Student: The site we want to cover poses a mixed chemical problem. Leucines, valines and a phenylalanine make a greasy surface that would rather be out of water, but arginines stand among them, and their positive charge needs water or an acid for company. How does one small protein satisfy both? The target is a DUF3368 domain-containing protein from unclassified Candidatus Micrarchaeota.

Target sequence: MKAACNSTPLIYLAKAGELQLLKKLFSTVPITPDVFEEVVSAGKAKGFADASLVEEATKQGWLTVRETGKQHFSAGQLDKSELSAINLALDTKAECLLIDEAPGRLAAKSLGLKCHGTVFIVLSALRKKIISAEHARLILRKIVSAGFRLKPELFAHAYEKTNQ

The binder is a 92-residue minibinder.

Starting design: QSAFAFLAEEFGLDESEFDDEDFKEDLLIIFADLFELVVRSASSSELKRIEAALRKMLEETDDEDLKEYFEAFLKILKRRQSKQSSDDDYYQ

Backbone model:
Amino acid sequence: MKAACNSTPLIYLAKAGELQLLKKLFSTVPITPDVFEEVVSAGKAKGFADASLVEEATKQGWLTVRETGKQHFSAGQLDKSELSAINLALDTKAECLLIDEAPGRLAAKSLGLKCHGTVFIVLSALRKKIISAEHARLILRKIVSAGFRLKPELFAHAYEKTNQ
Amino acid sequence: QSAFAFLAEEFGLDESEFDDEDFKEDLLIIFADLFELVVRSASSSELKRIEAALRKMLEETDDEDLKEYFEAFLKILKRRQSKQSSDDDYYQ
Repeated sequence: MKAACNSTPLIYLAKAGELQLLKKLFSTVPITPDVFEEVVSAGKAKGFADASLVEEATKQGWLTVRETGKQHFSAGQLDKSELSAINLALDTKAECLLIDEAPGRLAAKSLGLKCHGTVFIVLSALRKKIISAEHARLILRKIVSAGFRLKPELFAHAYEKTNQ
Repeated sequence: QSAFAFLAEEFGLDESEFDDEDFKEDLLIIFADLFELVVRSASSSELKRIEAALRKMLEETDDEDLKEYFEAFLKILKRRQSKQSSDDDYYQ
């Protein structure tokens, strides 16, 4: 599966010590210079240990920094990294975009992109037997402890759509 | 679409994933953990919306595996709502 990645899955998988799940699931993962700047450059300036782990993944060559050729989409309410990640997914004809933030997910879905978040990455690793169920539960608790937010509306919104 | 549309869209699962009994059992435990984390920070109005959604899904689904998921979620939600109440005498 070809997948482009936004900042949040990189940050939280790195904080959980599980960045390698992306390599195991997708082999190579493109990110934009804007995503790299947010996670690595700005993160190192703030002393975040996850920044160094993400930088090492780019040096290893499986996490690739790739410019987008053209701006396919623009929306004033998305941050620069989200916008660039959507455009990268369109440029590379990615099968999905790895993104957690609701505005970016909504925009990407409106353009016909499949969107998956950090939880999907963990569940995909479980489904492929890369990790055990106990390991998946540990990862999920680690990312929430590090500040990853699970929104209650997720469960309520799904009901409202299926009831229509 | 049924409650599976929720699981398929958000977590990348489809109905064939529920044919594997070991994977289903793993998912139940994991989703119960995720749901507990979600309701821990939810407001009273969010909890009420979630409860209504779960009860309607439970009434509408014919799938016994999904019923098990929704029943586990309701138990978690009821424990959370009980901890918000000041009337401890009703819970003994």

Tutor: First, a caution: every structure and every binding effect we discuss is a computational prediction, and nothing here was measured in an experiment. In the starting model, the binder's helix 3 lies along the greasy surface. Its L27, I30, L34 and V38 meet target residues such as L123, L140, L150 and F155. Two binder acids, E17 and D33, pair with the target's arginines: E17 with R127, D33 with R137 and R141. Helices 1 and 4 cover the stretch from P152 to Y159. We'll call the best design so far the parent, and each round changes the current parent.

Student: Round one is L to F at position 34, in the middle of helix 3. Will the target be bound less tightly after this mutation?

Tutor: Yes, less tightly, according to the prediction, so the parent stays as it is. L34 packs against the target's L140 and L150, while F34 keeps only L150. Away from the mutation, the binder's K56 also loses its contact with Y159. Phenylalanine is just as greasy but larger, so the likely problem is size.

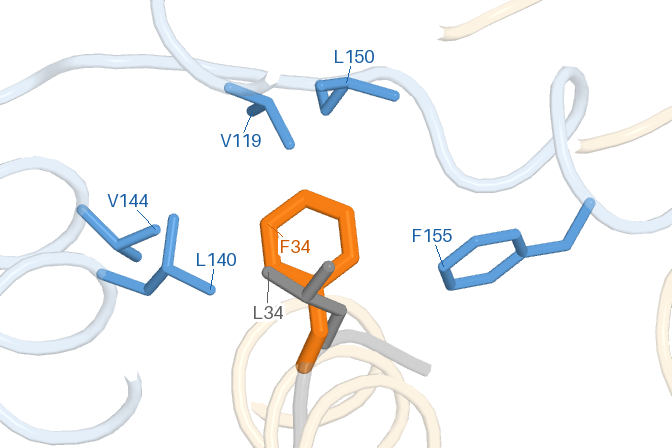
Close-up of L34F, with the old side chain in gray, the new one in orange and target residues including L140 and L150 in blue. These views use one predicted model apiece and draw its polar contacts as dashes; the discussion ignores those that don't recur across predictions.

Student: Next, two mutations together: I to W at position 30, also in helix 3, and K to E at position 56, in helix 4. Might this double variant be expected to bind more poorly?

Tutor: Yes, much poorer binding is expected, and the parent is kept. I30 sits against L123 and the greasy part of R137, and K56 rests on Y159. In the variant, the model can't place either new side chain reliably. Tryptophan is far bulkier than isoleucine, which may be too much for this spot, but K56E reverses a charge at the same time, so the blame can't be divided.

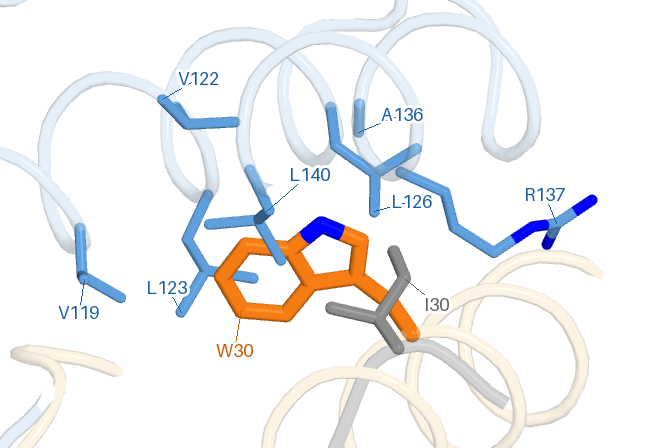
Close-up of I30W beside target residues including L123, R137 and L140.

Student: Position 30 again, this time I to Y, together with V to K at position 38, further along helix 3. Is binding to the target preserved?

Tutor: No, it's predicted to be greatly reduced, so neither mutation is carried forward. V38 packs among L150, P152 and F155, all greasy, and I30 has the same L123 and R137 contacts as before. Neither replacement settles into a dependable position. A charged lysine is a poor match for V38's greasy surroundings, which probably contributes, though the pair was only tested together.

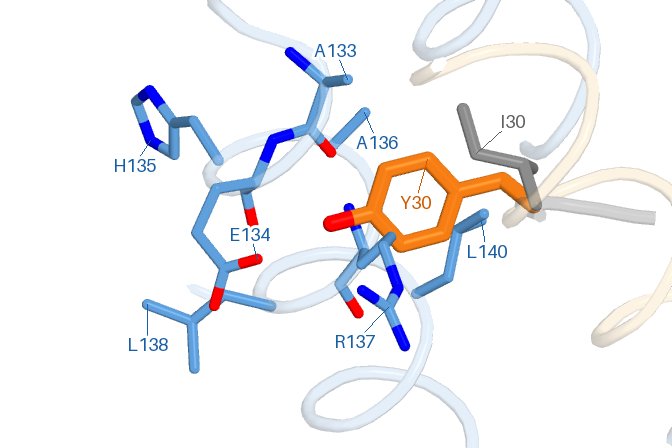
Close-up of I30Y, laid onto the earlier design's pose, near target residues including A133, R137 and L140.

Student: Back to position 34, now L to T. Should that go into the affinity-maturation round?

Tutor: No; it seems to undermine binding badly, as far as the model can tell. The parent's L34 still covers L140 and L150, but T34 has no trustworthy placement there. Threonine is smaller and more polar than leucine, so it probably offers these two leucines too little greasy surface.

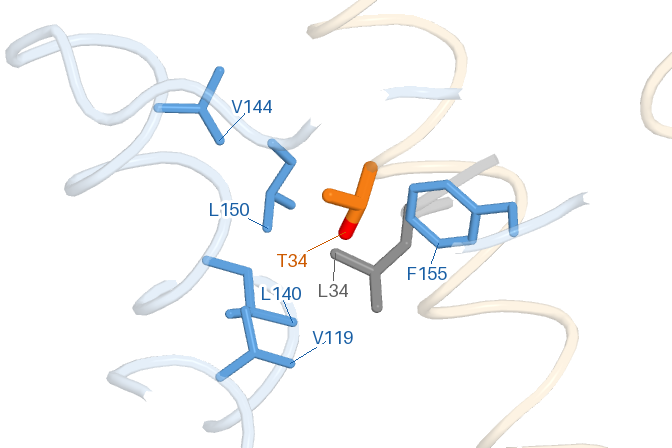
Close-up of L34T, with target residues including L140, L150 and F155.

Student: Now F to I at position 35 in helix 3, with R to L at position 49 in helix 4. If it isn't too much trouble, could you tell me whether the pair is likely to hurt the interaction?

Tutor: No, the interaction is predicted to stay about the same, and the parent doesn't change. I35 still packs on F155, as F35 does. L49 keeps R49's contact with A156 and adds Y159, while K56 moves from Y159 to T162. One greasy residue replaces another at 35, and the contacts gained and lost look roughly balanced.

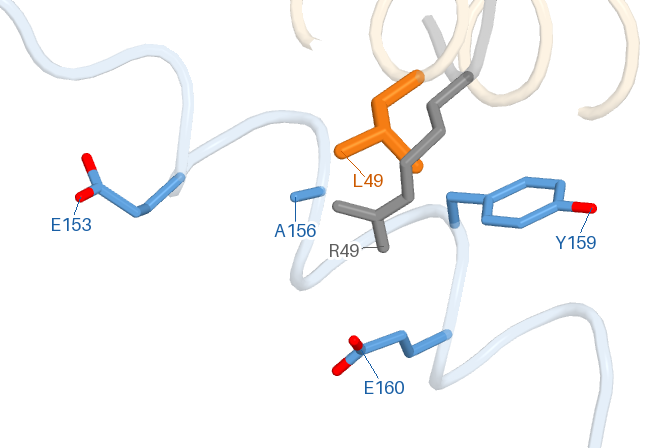
Close-up of R49L near target residues E153, A156, Y159 and E160.

Student: I to L at position 30, alone this time. Harmful or helpful?

Tutor: Harmful, apparently, and the parent holds. This is a small change on paper, since both side chains are greasy and about the same size. Yet I30 has clear contacts with L123 and R137, and the model is unsure where L30 goes. The branching differs, so shape may matter here, but the contacts alone don't prove it.

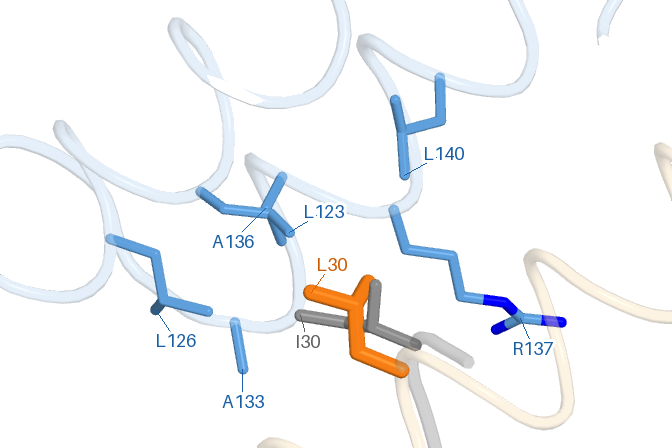
Close-up of I30L, with target residues including L123, A133 and R137.

Student: Another pair in helix 3: I to T at position 30 and F to Y at position 35. Will the target be bound less tightly?

Tutor: Yes, less tightly, the model suggests, so both are left out. The parent's I30 touches L123 and R137, and its F35 touches F155. Both new side chains are poorly defined. Each mutation adds a polar hydroxyl where the parent has only greasy surface, a plausible handicap, but we can't say which one costs more.

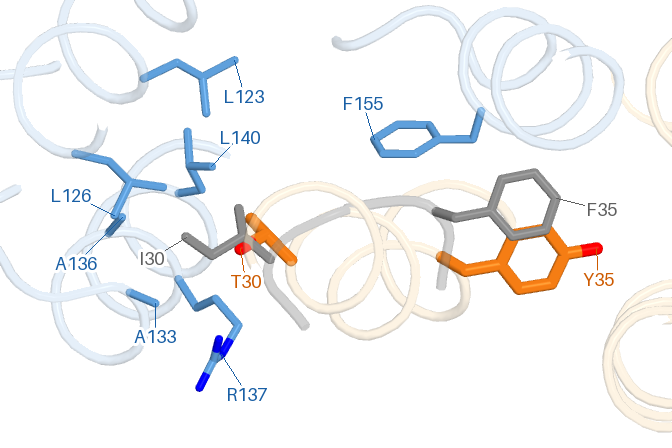
Close-up of I30T and F35Y, with target residues including L123, R137 and F155.

Student: L to Q at position 27, near the start of helix 3, plus F to Y at position 73 in helix 5. Might this variant be expected to bind more poorly?

Tutor: Yes, much poorer binding is expected, and the parent remains. L27 packs on L123, whereas F73 only grazes F155. Neither replacement is placed with any certainty. Glutamine is polar, so it's an unlikely partner for a leucine, and L27 had the firmer contact to lose. Still, the two mutations weren't separated.

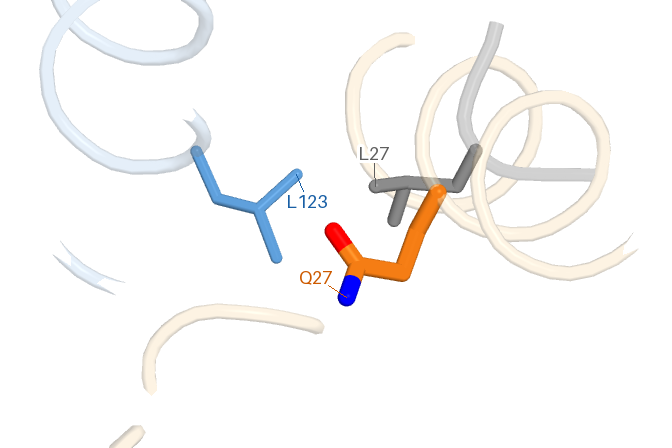
Close-up of L27Q beside the target's L123.

Student: F to L at position 23, at the start of helix 3, and L to K at position 34. Is binding preserved?

Tutor: No, it's sharply reduced in the prediction, so the parent is unchanged. F23 lies on L126 and R127, and L34 on L140 and L150. Both new side chains lack a reliable position. Putting a charged lysine against two leucines is the likelier fault, but F23L may have added to it.

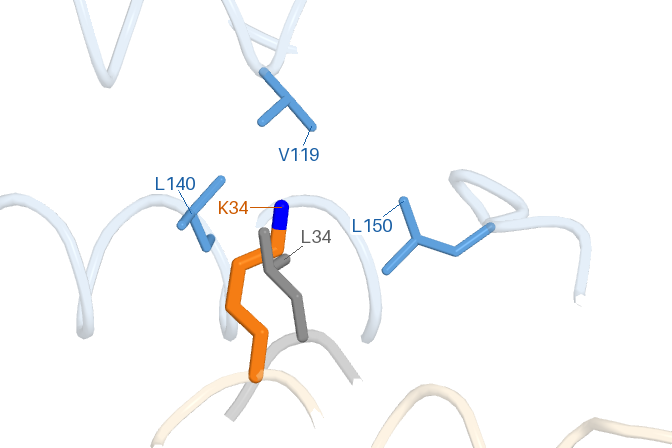
Close-up of L34K, laid onto the earlier design's pose, near V119, L140 and L150.

Student: E to D at position 17, in helix 2. Should that go into the affinity-maturation round?

Tutor: Yes; it seems to boost binding, by the model's estimate, and D17 becomes part of the parent. E17 both packs on R127 and forms a salt bridge with it. The shorter D17 keeps the salt bridge but loses the packing, and E46 in helix 4 gives up its contact with P152. The negative charge opposite R127 is retained, which fits, but nothing in these contacts explains why the variant should be better.

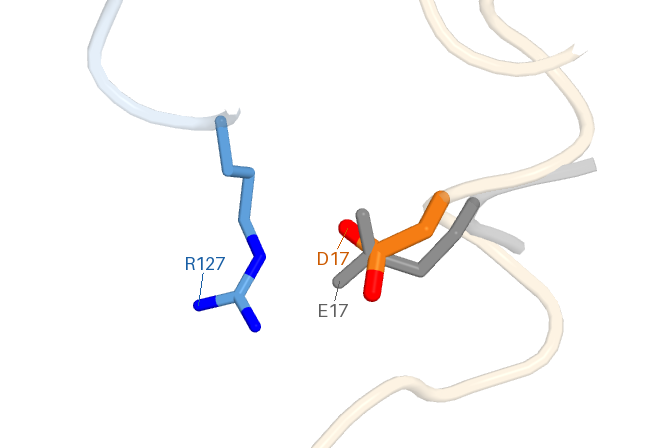
Close-up of E17D facing the target's R127.

Student: On top of D17, take F to Y at position 6 in helix 1 and M to Q at position 57 in helix 4. Is the pair likely to hurt the interaction, if you don't mind my asking?

Tutor: No, it should actually help, if the prediction holds, and both join D17 in the parent. F6 packs on H157 and A158; Y6 keeps A158 and exchanges H157 for Y159. M57 packs on A158, while Q57 only grazes A156. Elsewhere F31 loses L123. Tyrosine and glutamine may suit this more polar edge of the site, but the contact changes are mixed and the two mutations share the credit.

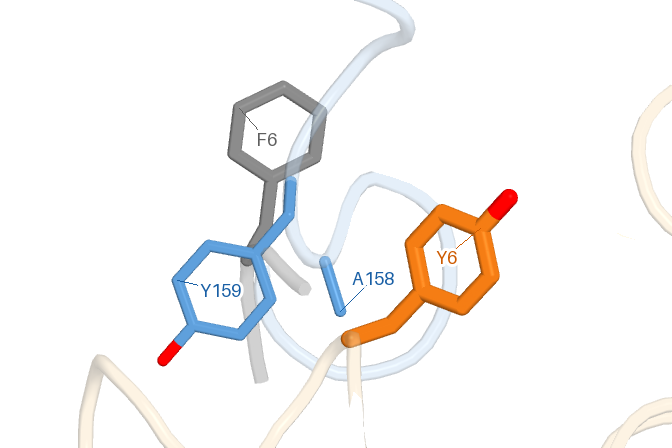
Close-up of F6Y, with the old binder laid onto the new pose, near A158 and Y159.

Student: I to Q at position 29 in helix 3. Harmful or helpful?

Tutor: Neither, apparently; the predicted binding is about the same, so the parent keeps I29. Both I29 and Q29 pack on R137. An arginine has a greasy stem and a polar end, so it can probably accept either kind of neighbor.

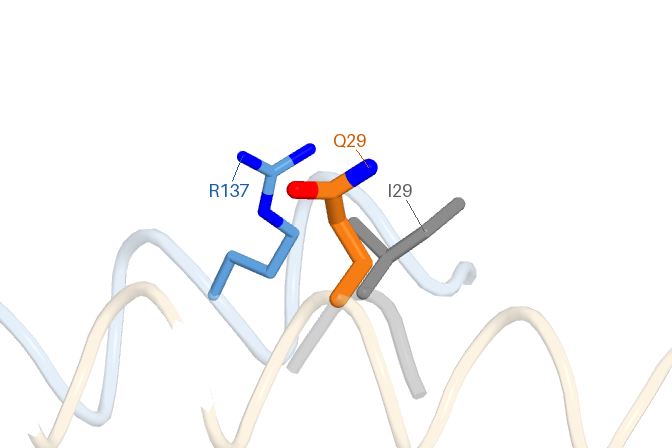
Close-up of I29Q against the target's R137.

Student: A to H at position 5 in helix 1. Will the target be bound less tightly?

Tutor: No, about equally tightly, on the model's reading, and A5 stays in the parent. A5 only brushes Y159, and H5 has no lasting contact with the target. There are small shifts nearby: R49 picks up E160, Q57 forms a hydrogen bond with T162, and I50 lets go of P152. A position that contributes so little probably has little to lose.

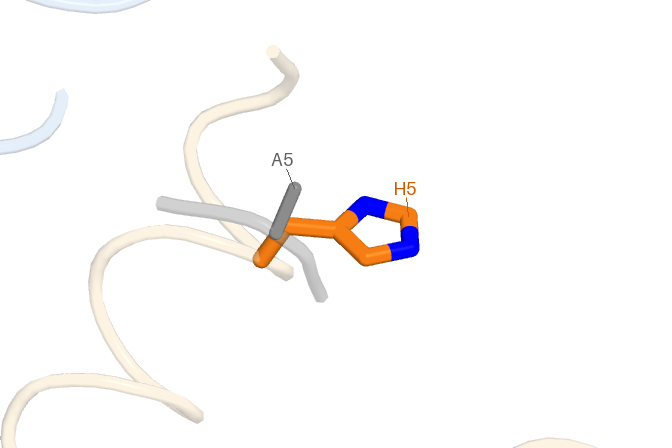
Close-up of A5H, with no target residue close enough to be drawn.

Student: Three at once: F to Y at position 23 and F to M at position 31, both in helix 3, and L to E at position 54 in helix 4. Might this variant be expected to bind more poorly?

Tutor: Yes, poorer binding is expected, and all three are dropped. Y23 keeps F23's packing on L126 and R127, and its side chain adds a hydrogen bond to the backbone of L123. F31 grazes L123 and F155, but M31 reaches only F155. L54 packs on A156, while E54 merely brushes F155. E9 and E10 also gain salt bridges with K109 and R105, and L37 trades R141 for L150. The new polar contacts evidently don't make up the difference. An acid in place of a greasy leucine at 54 is one suspect, though not an isolated one.

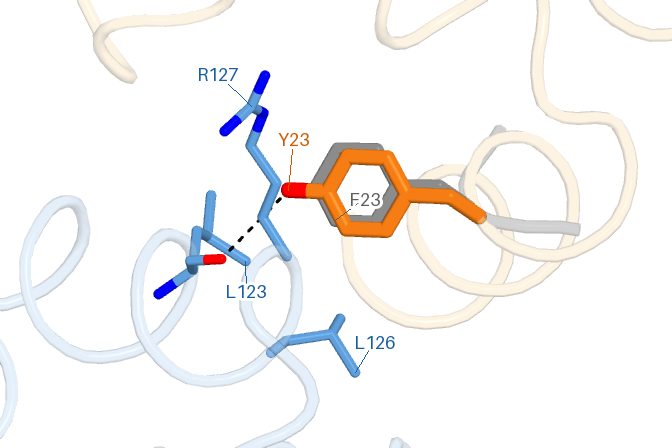
Close-up of F23Y, with target residues L123, L126 and R127.

Student: Another triple: A to S at position 8 and E to R at position 10, both in helix 1, and F to L at position 70 in helix 5. Is binding preserved?

Tutor: Yes, essentially preserved, as predicted, though with no gain, so the parent stands. Positions 8 and 70 have no steady contact with the target before or after. R10 still packs on L154 as E10 does, but it now sits near R105, another positive charge. F11 also loses L123. The kept L154 contact may offset that unfavorable pairing.

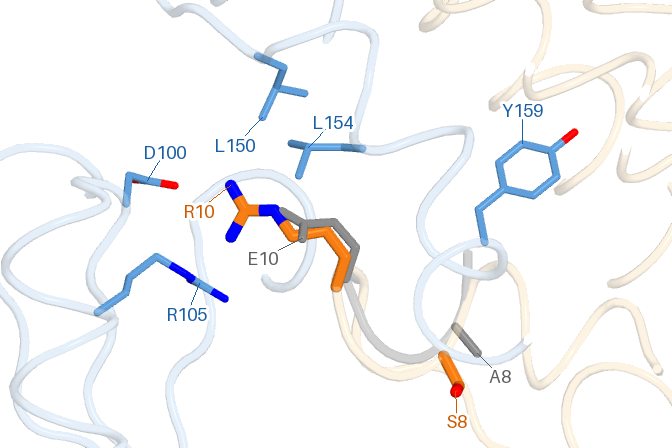
Close-up of E10R and A8S, with target residues including R105, L150 and L154.

Student: S to K at position 41, at the end of helix 3, and A to S at position 53 in helix 4. Should these go into the affinity-maturation round?

Tutor: Optional; binding seems unaffected in the model, and the parent isn't updated. S41 has no steady contact, and K41 barely reaches V144 and S145. A53 skims A156, while the side chain of S53 forms a hydrogen bond to that residue's backbone. Both positions lie at the margin, which probably explains the small effect.

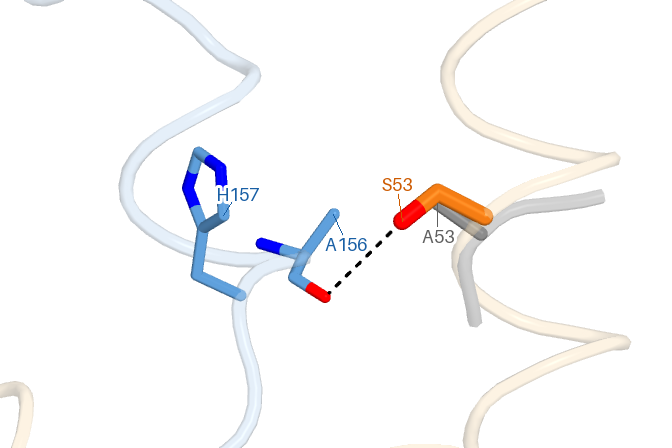
Close-up of A53S beside A156 and H157.

Student: A to S at position 53 again, now with L to I at position 27 and F to L at position 73. Is this triple likely to hurt the interaction, or can't you tell?

Tutor: It should help, by prediction, and all three enter the parent. I27 still packs on L123, L73 still packs on F155, and S53 only skims A156, as A53 did. The gains are elsewhere: F11 reaches F155, and F31 now packs on both L123 and F155. Greasy residues replace greasy ones at 27 and 73, which suits their neighbors. A53S made no visible difference when paired with S41K, but that doesn't tell us which mutation helps here.

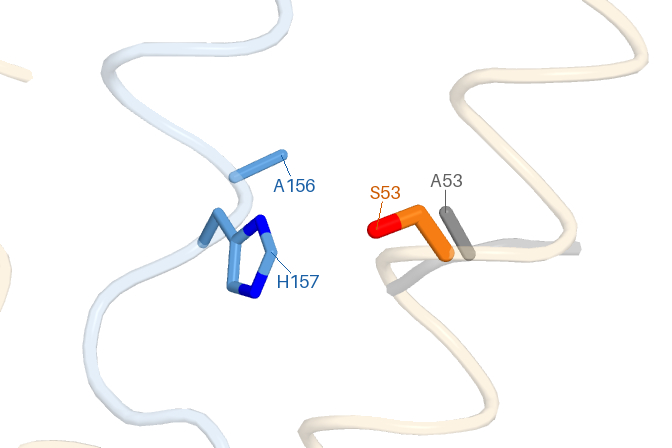
Close-up of A53S in the triple variant, beside A156 and H157.

Student: So which design stands as the overall best, and what does it carry?

Tutor: This latest parent does. It carries F6Y, E17D, L27I, A53S, M57Q and F73L, and it's predicted to bind far better than the starting design. Whether it really binds is unknown.

Final design: QSAFAYLAEEFGLDESDFDDEDFKEDILIIFADLFELVVRSASSSELKRIEASLRKQLEETDDEDLKEYFEALLKILKRRQSKQSSDDDYYQ

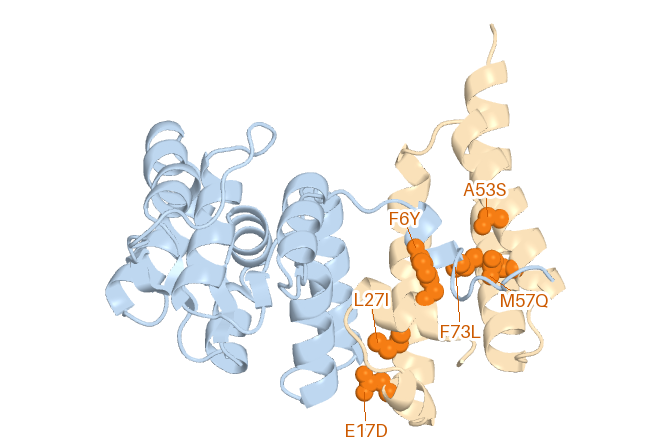
The whole final complex, with the target in pale blue, the binder in pale orange and the side chains that differ from the start as orange spheres.

Student: What does this target want from a binder, then?

Tutor: Above all, the predictions favor a greasy helix 3 whose side chains fit closely. Position 34 has the clearest case: leucine covers L140 and L150, and both F and T alone were predicted to be worse. K also failed, in a pair. At position 30, isoleucine beats leucine in a direct test, and W, Y and T all appeared in losing pairs, so keep isoleucine against L123 and R137.

Student: And the other greasy positions?

Tutor: Position 27 faces L123 and seems to want a greasy side chain: I came with a gain and Q with a large loss, each in company. Valine at 38, among L150, P152 and F155, looks worth keeping, since lysine there was part of a poor pair. Position 35 tolerates F or I beside F155. Phenylalanine at 23 remains the safer choice over L126 and R127, because both L and Y came in losing combinations.

Student: What about the arginines?

Tutor: Give them acids. D17 pairs with R127, and D33 pairs with R137 and R141, although position 33 was never varied. R137 also accepts either I or Q at position 29. On the other side, R49 pairs with the target's E153 in the final model, yet R49L did no visible harm alongside F35I, so that salt bridge may not be essential.

Student: Where is there freedom, and what should I avoid?

Tutor: The rim is forgiving: changes at 5, 8, 10, 41 and 70 made little predicted difference. Y6 and Q57 came with a gain near H157, but only as a pair. Avoid placing polar or charged side chains against the central leucines, and don't assume that a bigger greasy residue will fill the site better.